What a HIT-domain surface asks of a small helical binder

The surface at stake here is a patch of a HIT domain-containing protein from Micrococcales. It brings together the start of the chain (Met1 to Leu4, then Arg7, Ile8 and Ile13), a greasy area around Phe27, Ile30 and Leu39, the loop from Gln85 to Pro90, and an acidic edge with Asp109 and Glu112. Asp47 adds another negative charge nearby.

Target sequence: MPTLFERIIAREIPGRFVWSDPVCVGFLTITPITPGHILIVPRTPVDHWLDAPDDLMNHLVASARTVGRAQLAEFGGERSGLVVQGYGVPHLHLHVFASSGPEDFERLDAAEADGDDLDAAADRLRRRLLADGASGAVADQA

The binder is an 85-residue helical miniprotein. Helix 1 lies along the target's first residues and the acidic edge, helix 4 faces Asp109 and the Gln85–Pro90 loop, and helix 5 with the chain end covers Leu4 and the greasy area.

Starting binder: MSFRDSFEFARRFRRASPEEAADLLEELARRAEEDEEPARRLRAYARRMRRSGGSARREFRRFFREMARRFDNEFAFFAQAVLYQ

Predicted structure:
């Protein structure tokens, strides 16, 4: 059976995409640690990051770095956080989020955000990534 | 049932009190045949939640990790949606 993230990529489950290229997508989590918290997800449903081919993993990290710069520029923060965990959905995903303290890394089970706040964060990230000329930037979900 | 409906049902579960969560687990179990393994696991967990309240509720990540690992069907999808972060 396809994973939850395969269903989101196929648009059978809603997602607020800010990044899309031939290799991966980036969409907002519904439980952001900080505004604009993105999951970078390969289109191929590799589960564990150690099983990903090197070139796939390198692409995901490069995408995450580009999004991370946009997050800090748009929402503030002191550092970009990057986490790979994988205990929930068996489909590799990189958490990337702006952070101003180590306590943010203890909050990967944060509360669900309001949909209007998620929409606004997605719009801000899309505009920033487009203005930066990022190769995976998307104009709109629609 | 659509995957979108299943996803929204999982979001309700994450927000529910222990008693509401138990009711949701029983509703999900009714979609399976009574003796199917996923249904038995869901009903057993609902019973633990009614008996033990918050402590059983806090174990939901462990419960659903096993469901997602063990099955390759709509119950595994529900488990992923509950665990989604």

Everything below, shapes and outcomes alike, is computed from predicted structures and not measured, so whether any of these designs really binds is unknown. Each mutant is compared with the template, the best design so far.

What do arginine 11 to glutamate (helix 1) and arginine 65 to tyrosine (helix 4) do to the binding of the binder?
Result: Together they are predicted to enhance it, and the mutant becomes the template. Arg11 packed on the target's Ile30 and paired with Glu112; Glu11 makes no steady contact. Tyr65 still packs on the target's Tyr87, as Arg65 did. Elsewhere, the binder's Arg69 now forms a salt bridge with Asp47, hydrogen-bonds to the backbone of Gly86 and packs on Pro90. Those new contacts may explain the gain, but the pair cannot be split.

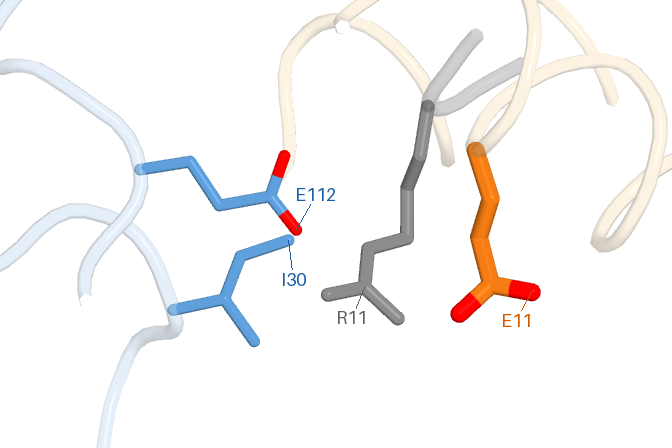
Arginine 11 to glutamate in close-up, old side chain gray and new one orange, with the target's Ile30 and Glu112 in blue. Each close-up shows one of several predicted models, with close polar atoms joined by dashes; some don't hold up in repeat predictions, and the text doesn't count them.

Is the mutant with alanine 68 to tyrosine (helix 4), leucine 83 to methionine (helix 5) and glutamine 85 to aspartate (end loop) predicted to be the better binder here?
Result: No, it is predicted to be worse, so the template stays. Tyr68 gains plenty: packing on the target's Tyr87, Gly88 and Pro90, and hydrogen bonds to the backbone of Gly86 and Tyr87. Met83 keeps its contact with Gly88, while Asp85 trades bonds with Gly88, Val89 and Leu108 for others with the target's Gln85 and His93. The cost appears at the binder's Arg69, which loses Asp47, Gly86 and Pro90. Perhaps the bulky Tyr68 displaces it.

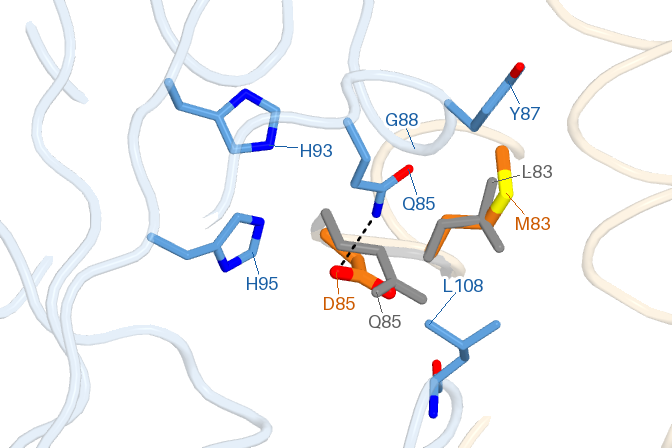
Glutamine 85 to aspartate and leucine 83 to methionine, with the target's Gln85, Tyr87, Gly88, His93, His95 and Leu108.

In terms of binding, are aspartate 72 to proline (loop before helix 5) and phenylalanine 77 to methionine (helix 5) an improvement or a regression over the template?
Result: A predicted regression; the template is kept. Asp72 held the backbone of the target's Met1 through its side chain, and Pro72 holds nothing steadily. Phe77 packed on Thr3, Leu4, Arg7 and Ile13, whereas Met77 reaches only Leu4. Arg69 also loses Asp47 and Gly86. Proline's side chain cannot hydrogen-bond, which may account for the Met1 loss, though the two substitutions' effects on binding are not separated.

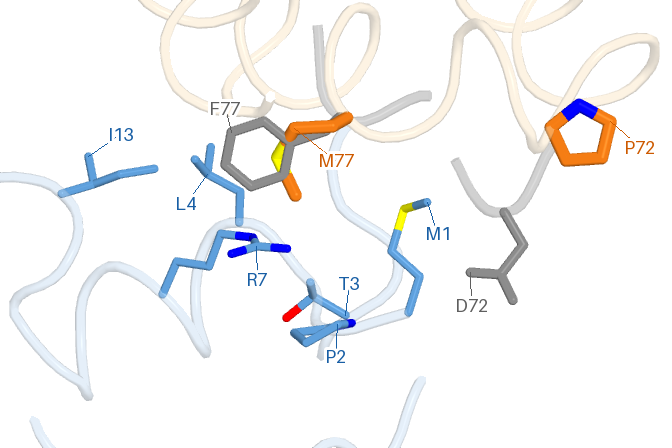
Phenylalanine 77 to methionine and aspartate 72 to proline, beside the target's Met1, Pro2, Thr3, Leu4, Arg7 and Ile13.

Could you check whether phenylalanine 3 to tryptophan, near the start of helix 1, gives the target a stronger partner than the template?
Result: Yes, a stronger partner by prediction, and it is carried forward. Phe3 packed on the target's Met1 and Arg7. Trp3 keeps Arg7, gives up Met1 and adds Glu12 and Ile13. The larger aromatic ring probably helps by covering more of this stretch, and here the substitution stands alone.

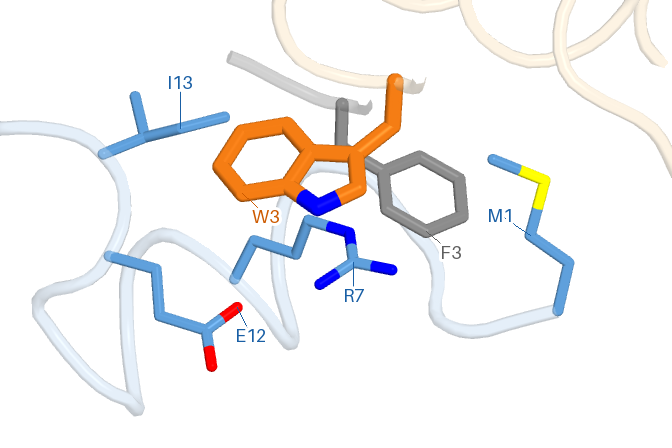
Phenylalanine 3 to tryptophan, with the target's Met1, Arg7, Glu12 and Ile13.

Up, down or flat: how do phenylalanine 77 to glutamine and glutamine 80 to asparagine, both on helix 5, affect binding?
Result: Down, and by a wide predicted margin; the template stands. Phe77 packed on Met1, Thr3, Leu4, Arg7 and Ile13 of the target, but Gln77 offers one hydrogen bond to Arg7. Gln80 bonded to the backbone of Leu4 and packed on Val89 and Pro90; Asn80 only packs on Leu4. A polar side chain at 77 and a shorter one at 80 both seem to give up cover, in unknown proportions.

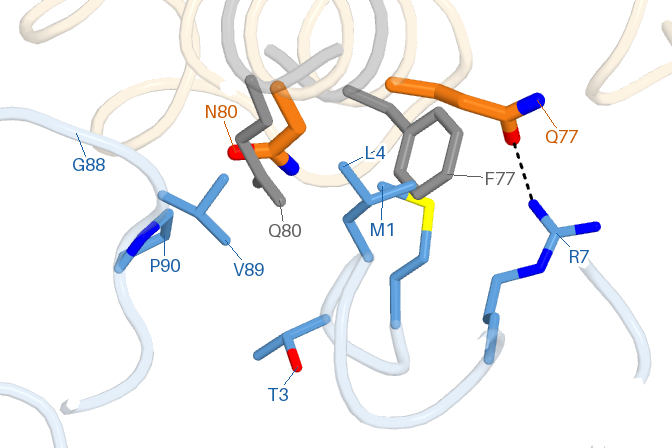
Phenylalanine 77 to glutamine and glutamine 80 to asparagine, with the target's Met1, Thr3, Leu4, Arg7, Gly88, Val89 and Pro90.

Which better describes the mutant with phenylalanine 7 to tyrosine (helix 1), serine 55 to proline (a loop) and arginine 61 to glutamine (helix 4): a stronger binder than the template, or a weaker one?
Result: A stronger binder, the prediction says, and it becomes the template. Tyr7 packs on the target's Leu4 and Ile13 just as Phe7 did, and position 55 touches nothing before or after. Arg61 had a salt bridge with Asp109; Gln61 has a hydrogen bond to it, while the binder's Arg57 picks up a salt bridge there. Asp109 thus gains a second partner, a plausible reason, but the three substitutions share the credit.

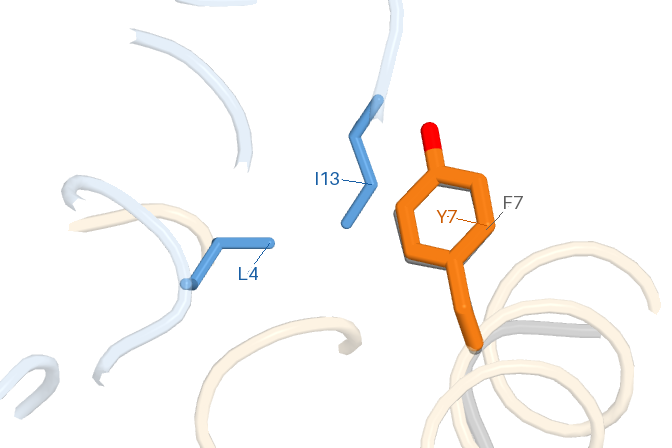
Phenylalanine 7 to tyrosine, beside the target's Leu4 and Ile13.

What does glutamine 80 to methionine, on helix 5, do to the binding of the binder?
Result: It is predicted to impair binding severely, and the template is unchanged. Gln80 bonds to the backbone of the target's Leu4 and packs on Val89 and Pro90. With Met80 the prediction settles on no dependable placement, so there are no new contacts to read. Methionine is of similar length but lacks the polar amide, which suggests the hydrogen bond matters.

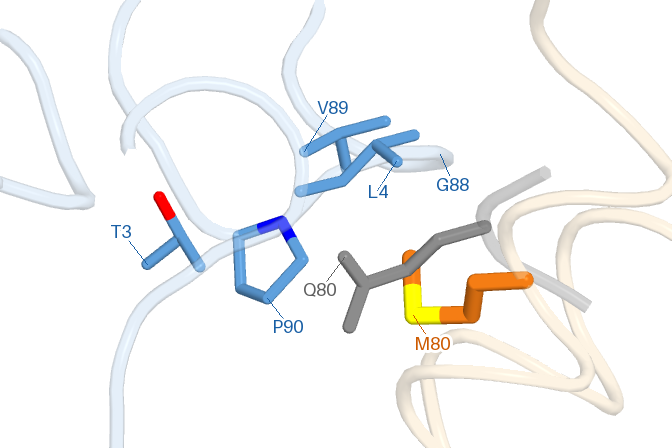
Glutamine 80 to methionine, with the target's Thr3, Leu4, Gly88, Val89 and Pro90.

Is the mutant with asparagine 73 to valine and glutamate 74 to glutamine, where the loop meets helix 5, predicted to be the better binder?
Result: No, predicted worse; the template remains. Val73 now packs on the target's Met1, which Asn73 hardly met, while Gln74 loses most of Glu74's packing there. Farther off, Arg57 and Gln61 let go of Asp109, and Tyr65 swaps its bond to the target's Gln85 for one to the backbone of Gly88. The losses at Asp109 may weigh most, though how these substitutions cause them is unclear.

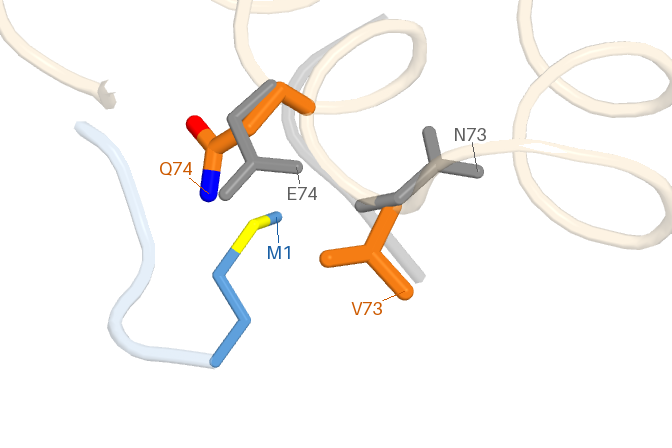
Asparagine 73 to valine and glutamate 74 to glutamine, near the target's Met1.

In terms of binding, are arginine 4 to tyrosine (helix 1), tyrosine 65 to methionine (helix 4) and tyrosine 84 to leucine (end loop) an improvement or a regression?
Result: A large regression, as predicted, and the template holds. Arg4 sits at the fringe near Glu12. Tyr65 bonds to the target's Gln85 and packs on Tyr87 and Gly88, and Tyr84 fills the greasy area of Leu4, Ile8, Phe27, Thr29, Ile30 and Leu39. The mutant has no reliable pose. Losing two tyrosines from busy positions may be to blame, but nothing here separates the three.

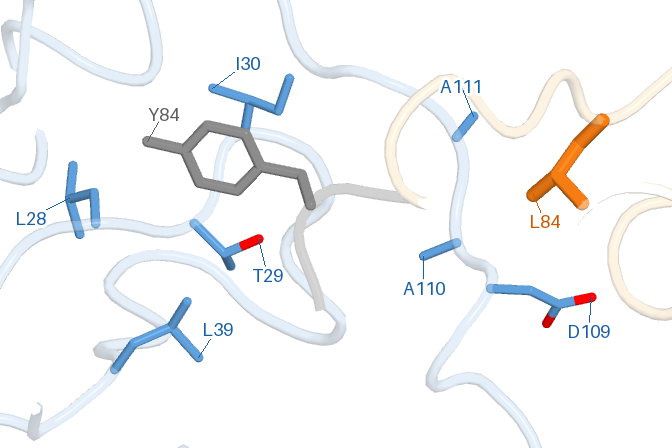
Tyrosine 84 to leucine, the mutant laid onto the earlier design's pose, with the target's Leu28, Thr29, Ile30, Leu39, Asp109, Ala110 and Ala111.

Do tyrosine 7 to asparagine (helix 1), arginine 57 to glutamine (helix 4) and asparagine 73 to methionine (loop) give the target a stronger partner than the template?
Result: No, a much weaker one in the prediction; the template carries on. Tyr7 packs on Leu4 and Ile13, Arg57 pairs with Asp109, and Asn73 just grazes Met1. The computed complex is too uncertain to show replacement contacts. Asn7 is smaller and more polar, and Gln57 has no charge to offer Asp109, so either could contribute.

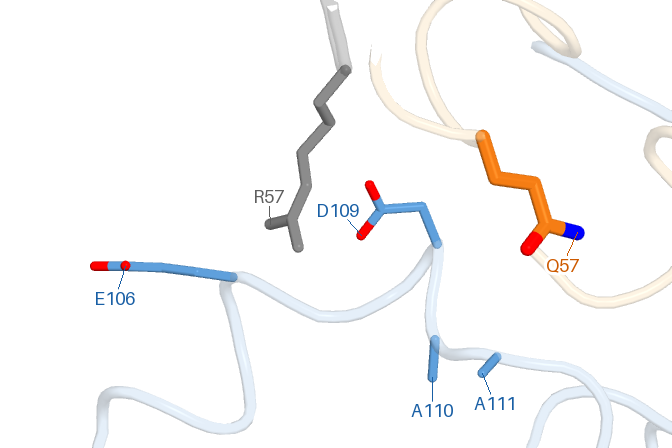
Arginine 57 to glutamine, the mutant laid onto the earlier design's pose, with the target's Glu106, Asp109, Ala110 and Ala111.

Up, down or flat: how does arginine 69 to glutamate, on helix 4, affect binding?
Result: Sharply down, according to the prediction, so the template stays. Arg69 pairs with Asp47, bonds to the backbone of Gly86 and packs on Tyr87 and Pro90 of the target. Glu69 keeps none of this, and the bonds from Arg57 and Gln61 to Asp109 and from Tyr65 to the target's Gln85 go too. Reversing the charge opposite Asp47 is the likely cause, and no other substitution clouds the picture.

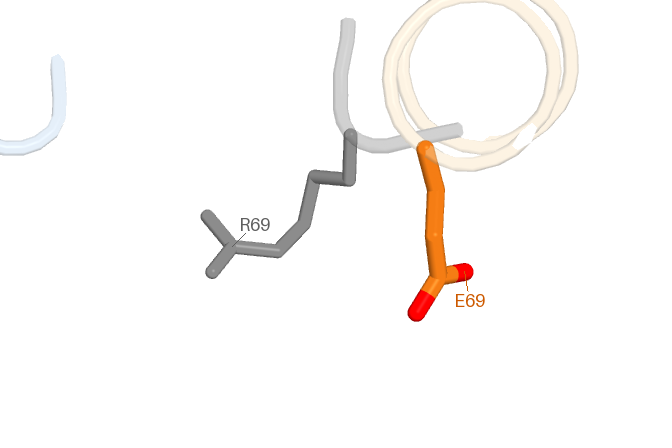
Arginine 69 to glutamate, the old binder laid onto the new pose, with no target residue close enough to be drawn.

Which better describes the mutant with glutamine 80 to aspartate, on helix 5: a stronger binder than the template, or a weaker one?
Result: A far weaker one, by prediction; the template is retained. Asp80 still packs on the target's Val89 but loses Pro90 and the hydrogen bond to Leu4's backbone. Tyr65 and Gln61 also lose their hydrogen bonds to Gln85 and Asp109. Aspartate is shorter than glutamine and charged, and either trait could explain the poor fit.

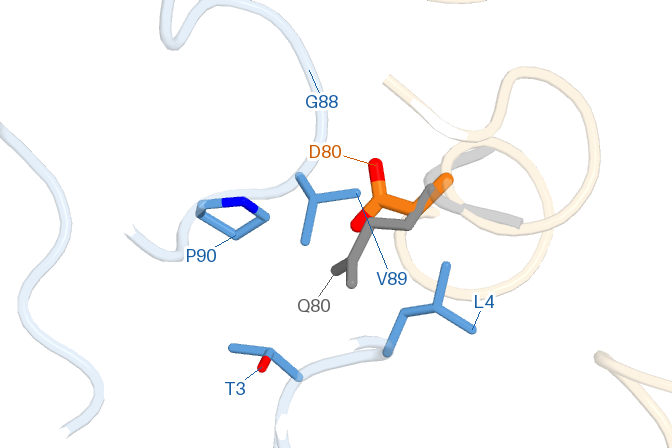
Glutamine 80 to aspartate, with the target's Thr3, Leu4, Gly88, Val89 and Pro90.

What do arginine 57 to threonine (helix 4) and tyrosine 84 to valine (end loop) do to the binding of the binder?
Result: They are predicted to impair it badly, and the template is kept. Thr57 scarcely reaches Asp109, where Arg57 had a salt bridge. Val84 touches only Ile30 of the six target residues Tyr84 covered. New contacts from Leu83 to Gly88 and from the binder's Gln85 to His93 do not make up for it. Both replacements are smaller, which probably leaves surface uncovered at each site.

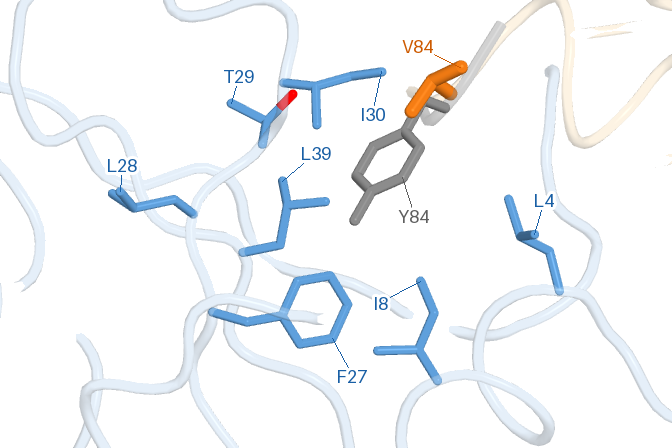
Tyrosine 84 to valine, with the target's Leu4, Ile8, Phe27, Leu28, Thr29, Ile30 and Leu39.

Is the mutant with arginine 4 to methionine (helix 1), tyrosine 65 to phenylalanine (helix 4) and phenylalanine 77 to tyrosine (helix 5) predicted to be the better binder?
Result: No, predicted far worse; the template is untouched. Phe65 lacks the hydroxyl of Tyr65, which bonds to the target's Gln85, and Tyr77 puts a hydroxyl where Phe77 packs among Met1, Thr3, Leu4, Arg7 and Ile13. These changes look modest, yet the model finds no trustworthy pose, and the contacts do not show which one matters.

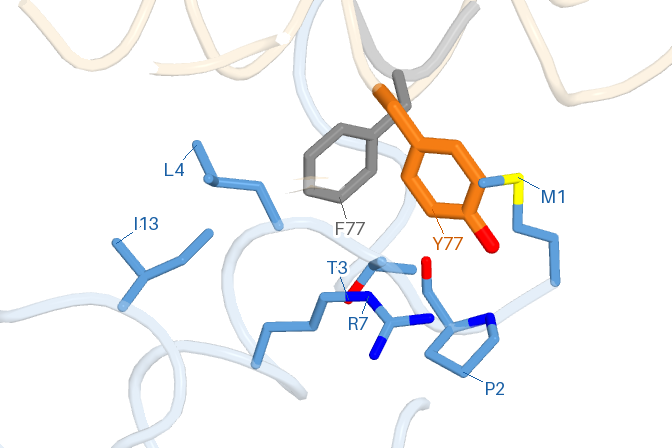
Phenylalanine 77 to tyrosine, the mutant laid onto the earlier design's pose, with the target's Met1, Pro2, Thr3, Leu4, Arg7 and Ile13.

In terms of binding, are arginine 69 to glutamine (helix 4), phenylalanine 77 to isoleucine (helix 5) and tyrosine 84 to asparagine (end loop) an improvement or a regression?
Result: A steep regression in the prediction, and the template stays put. All three positions carry many contacts: Arg69 at Asp47 and the Gly86–Pro90 stretch, Phe77 over the target's first residues, Tyr84 in the greasy area. The replacements bring no charge at 69 and no aromatic ring at 77 or 84, which may be why no firm pose emerges.

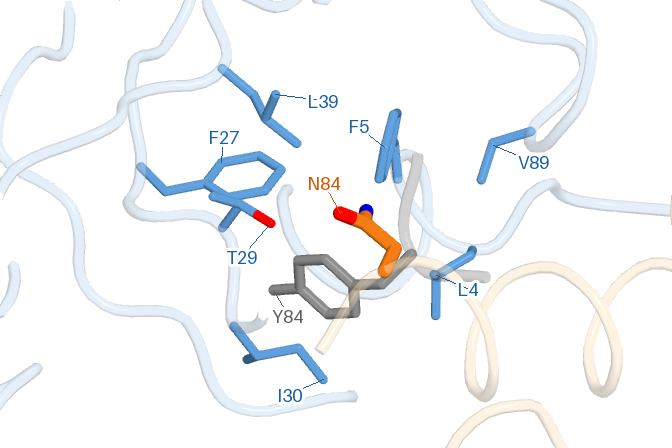
Tyrosine 84 to asparagine, the mutant laid onto the earlier design's pose, with the target's Leu4, Phe5, Phe27, Thr29, Ile30, Leu39 and Val89.

Do glutamate 74 to proline, phenylalanine 77 to tyrosine (both helix 5) and glutamine 85 to aspartate (end loop) give the target a stronger partner?
Result: No, a far weaker one is predicted; the template survives. Glu74 packs on Met1, Phe77 on the stretch from Met1 to Ile13, and the binder's Gln85 shares a backbone hydrogen bond with Val89 and packs on Leu108. No confident arrangement replaces these. Proline tends to disturb helices, a possible factor, but the substitutions arrive together.

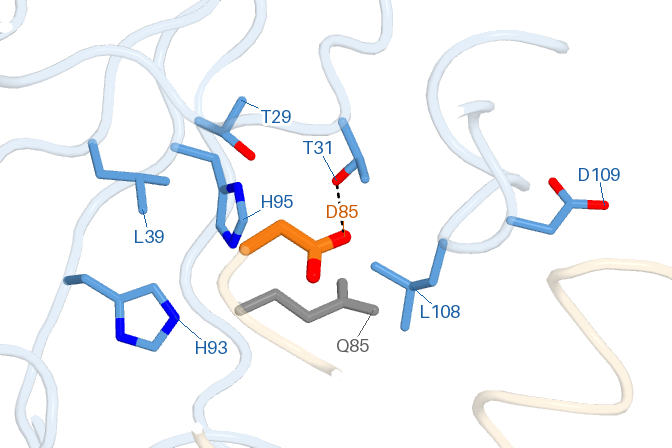
Glutamine 85 to aspartate, with the target's Thr29, Thr31, Leu39, His93, His95, Leu108 and Asp109.

Up, down or flat: how do glutamine 61 to arginine (helix 4), asparagine 73 to glutamate (loop) and phenylalanine 77 to methionine (helix 5) affect binding?
Result: Down, with a large predicted loss, and the template stays. Arg61 hardly meets Asp109, where Gln61 had a hydrogen bond. Glu73 gains packing on Met1, but Met77 keeps only a faint touch there, and Asp72 and Glu74 lose their hold on Met1. The flexible, non-aromatic Met77 probably covers the target's first residues poorly, though it is not tested alone.

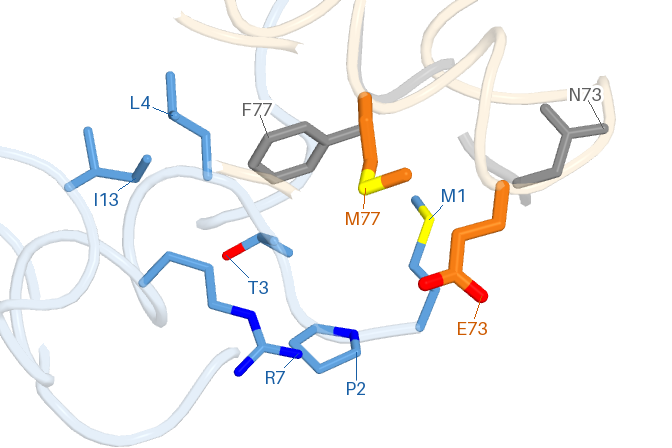
Phenylalanine 77 to methionine and asparagine 73 to glutamate, with the target's Met1, Pro2, Thr3, Leu4, Arg7 and Ile13.

Which better describes the mutant with alanine 81 to glutamate, on helix 5: a stronger binder than the template, or a weaker one?
Result: A much weaker one, the prediction suggests, so the template stands. Ala81 is small and only brushes the target's Leu4. The complex with Glu81 has no dependable pose. A larger, charged side chain facing greasy Leu4 is a likely misfit.

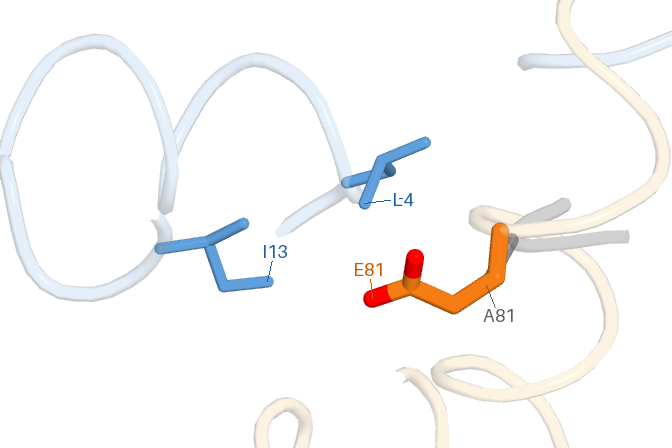
Alanine 81 to glutamate, the mutant laid onto the earlier design's pose, with the target's Leu4 and Ile13.

The best design overall is therefore the one reached with tyrosine 7, proline 55 and glutamine 61, on top of tryptophan 3, glutamate 11 and tyrosine 65. It is predicted to be far better than the starting binder.

Final binder: MSWRDSYEFAERFRRASPEEAADLLEELARRAEEDEEPARRLRAYARRMRRSGGPARREFQRFFYEMARRFDNEFAFFAQAVLYQ

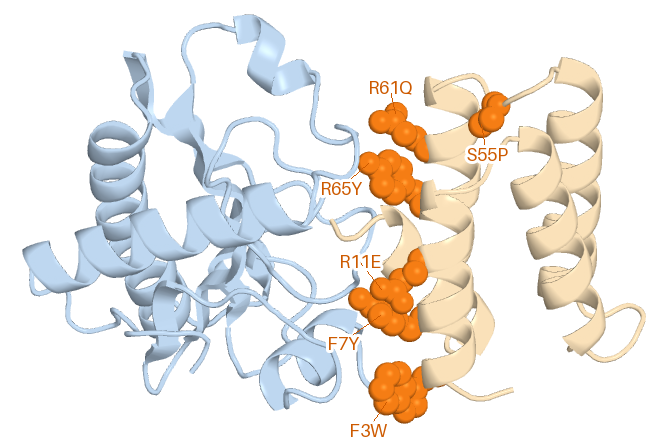
The whole final complex, target pale blue and binder pale orange, with the side chains that differ from the start as orange spheres.

What does this target want from a binder? Over its first residues, the predictions favor broad aromatic cover: tryptophan at 3, and phenylalanine at 77, where methionine, glutamine, tyrosine and isoleucine all accompany losses, though never alone. Tyrosine at 84 suits the greasy area; leucine, valine and asparagine all fail there, again in company. Position 7 accepts phenylalanine or tyrosine.

The clearest polar lessons come from single substitutions. Arginine 69 should stay positive to face Asp47, and glutamine 80 should stay glutamine, since methionine and aspartate each fail alone. Arginine 57 looks valuable against Asp109, with glutamine 61 beside it, and tyrosine 65 suits the Gln85–Gly88 loop, though these rest on combined changes. Avoid a negative charge facing Asp47, a large charged group at 81, and trimming side chains that cover greasy surface. New contacts alone are no guarantee: tyrosine 68 gains several in a mutant that still loses ground.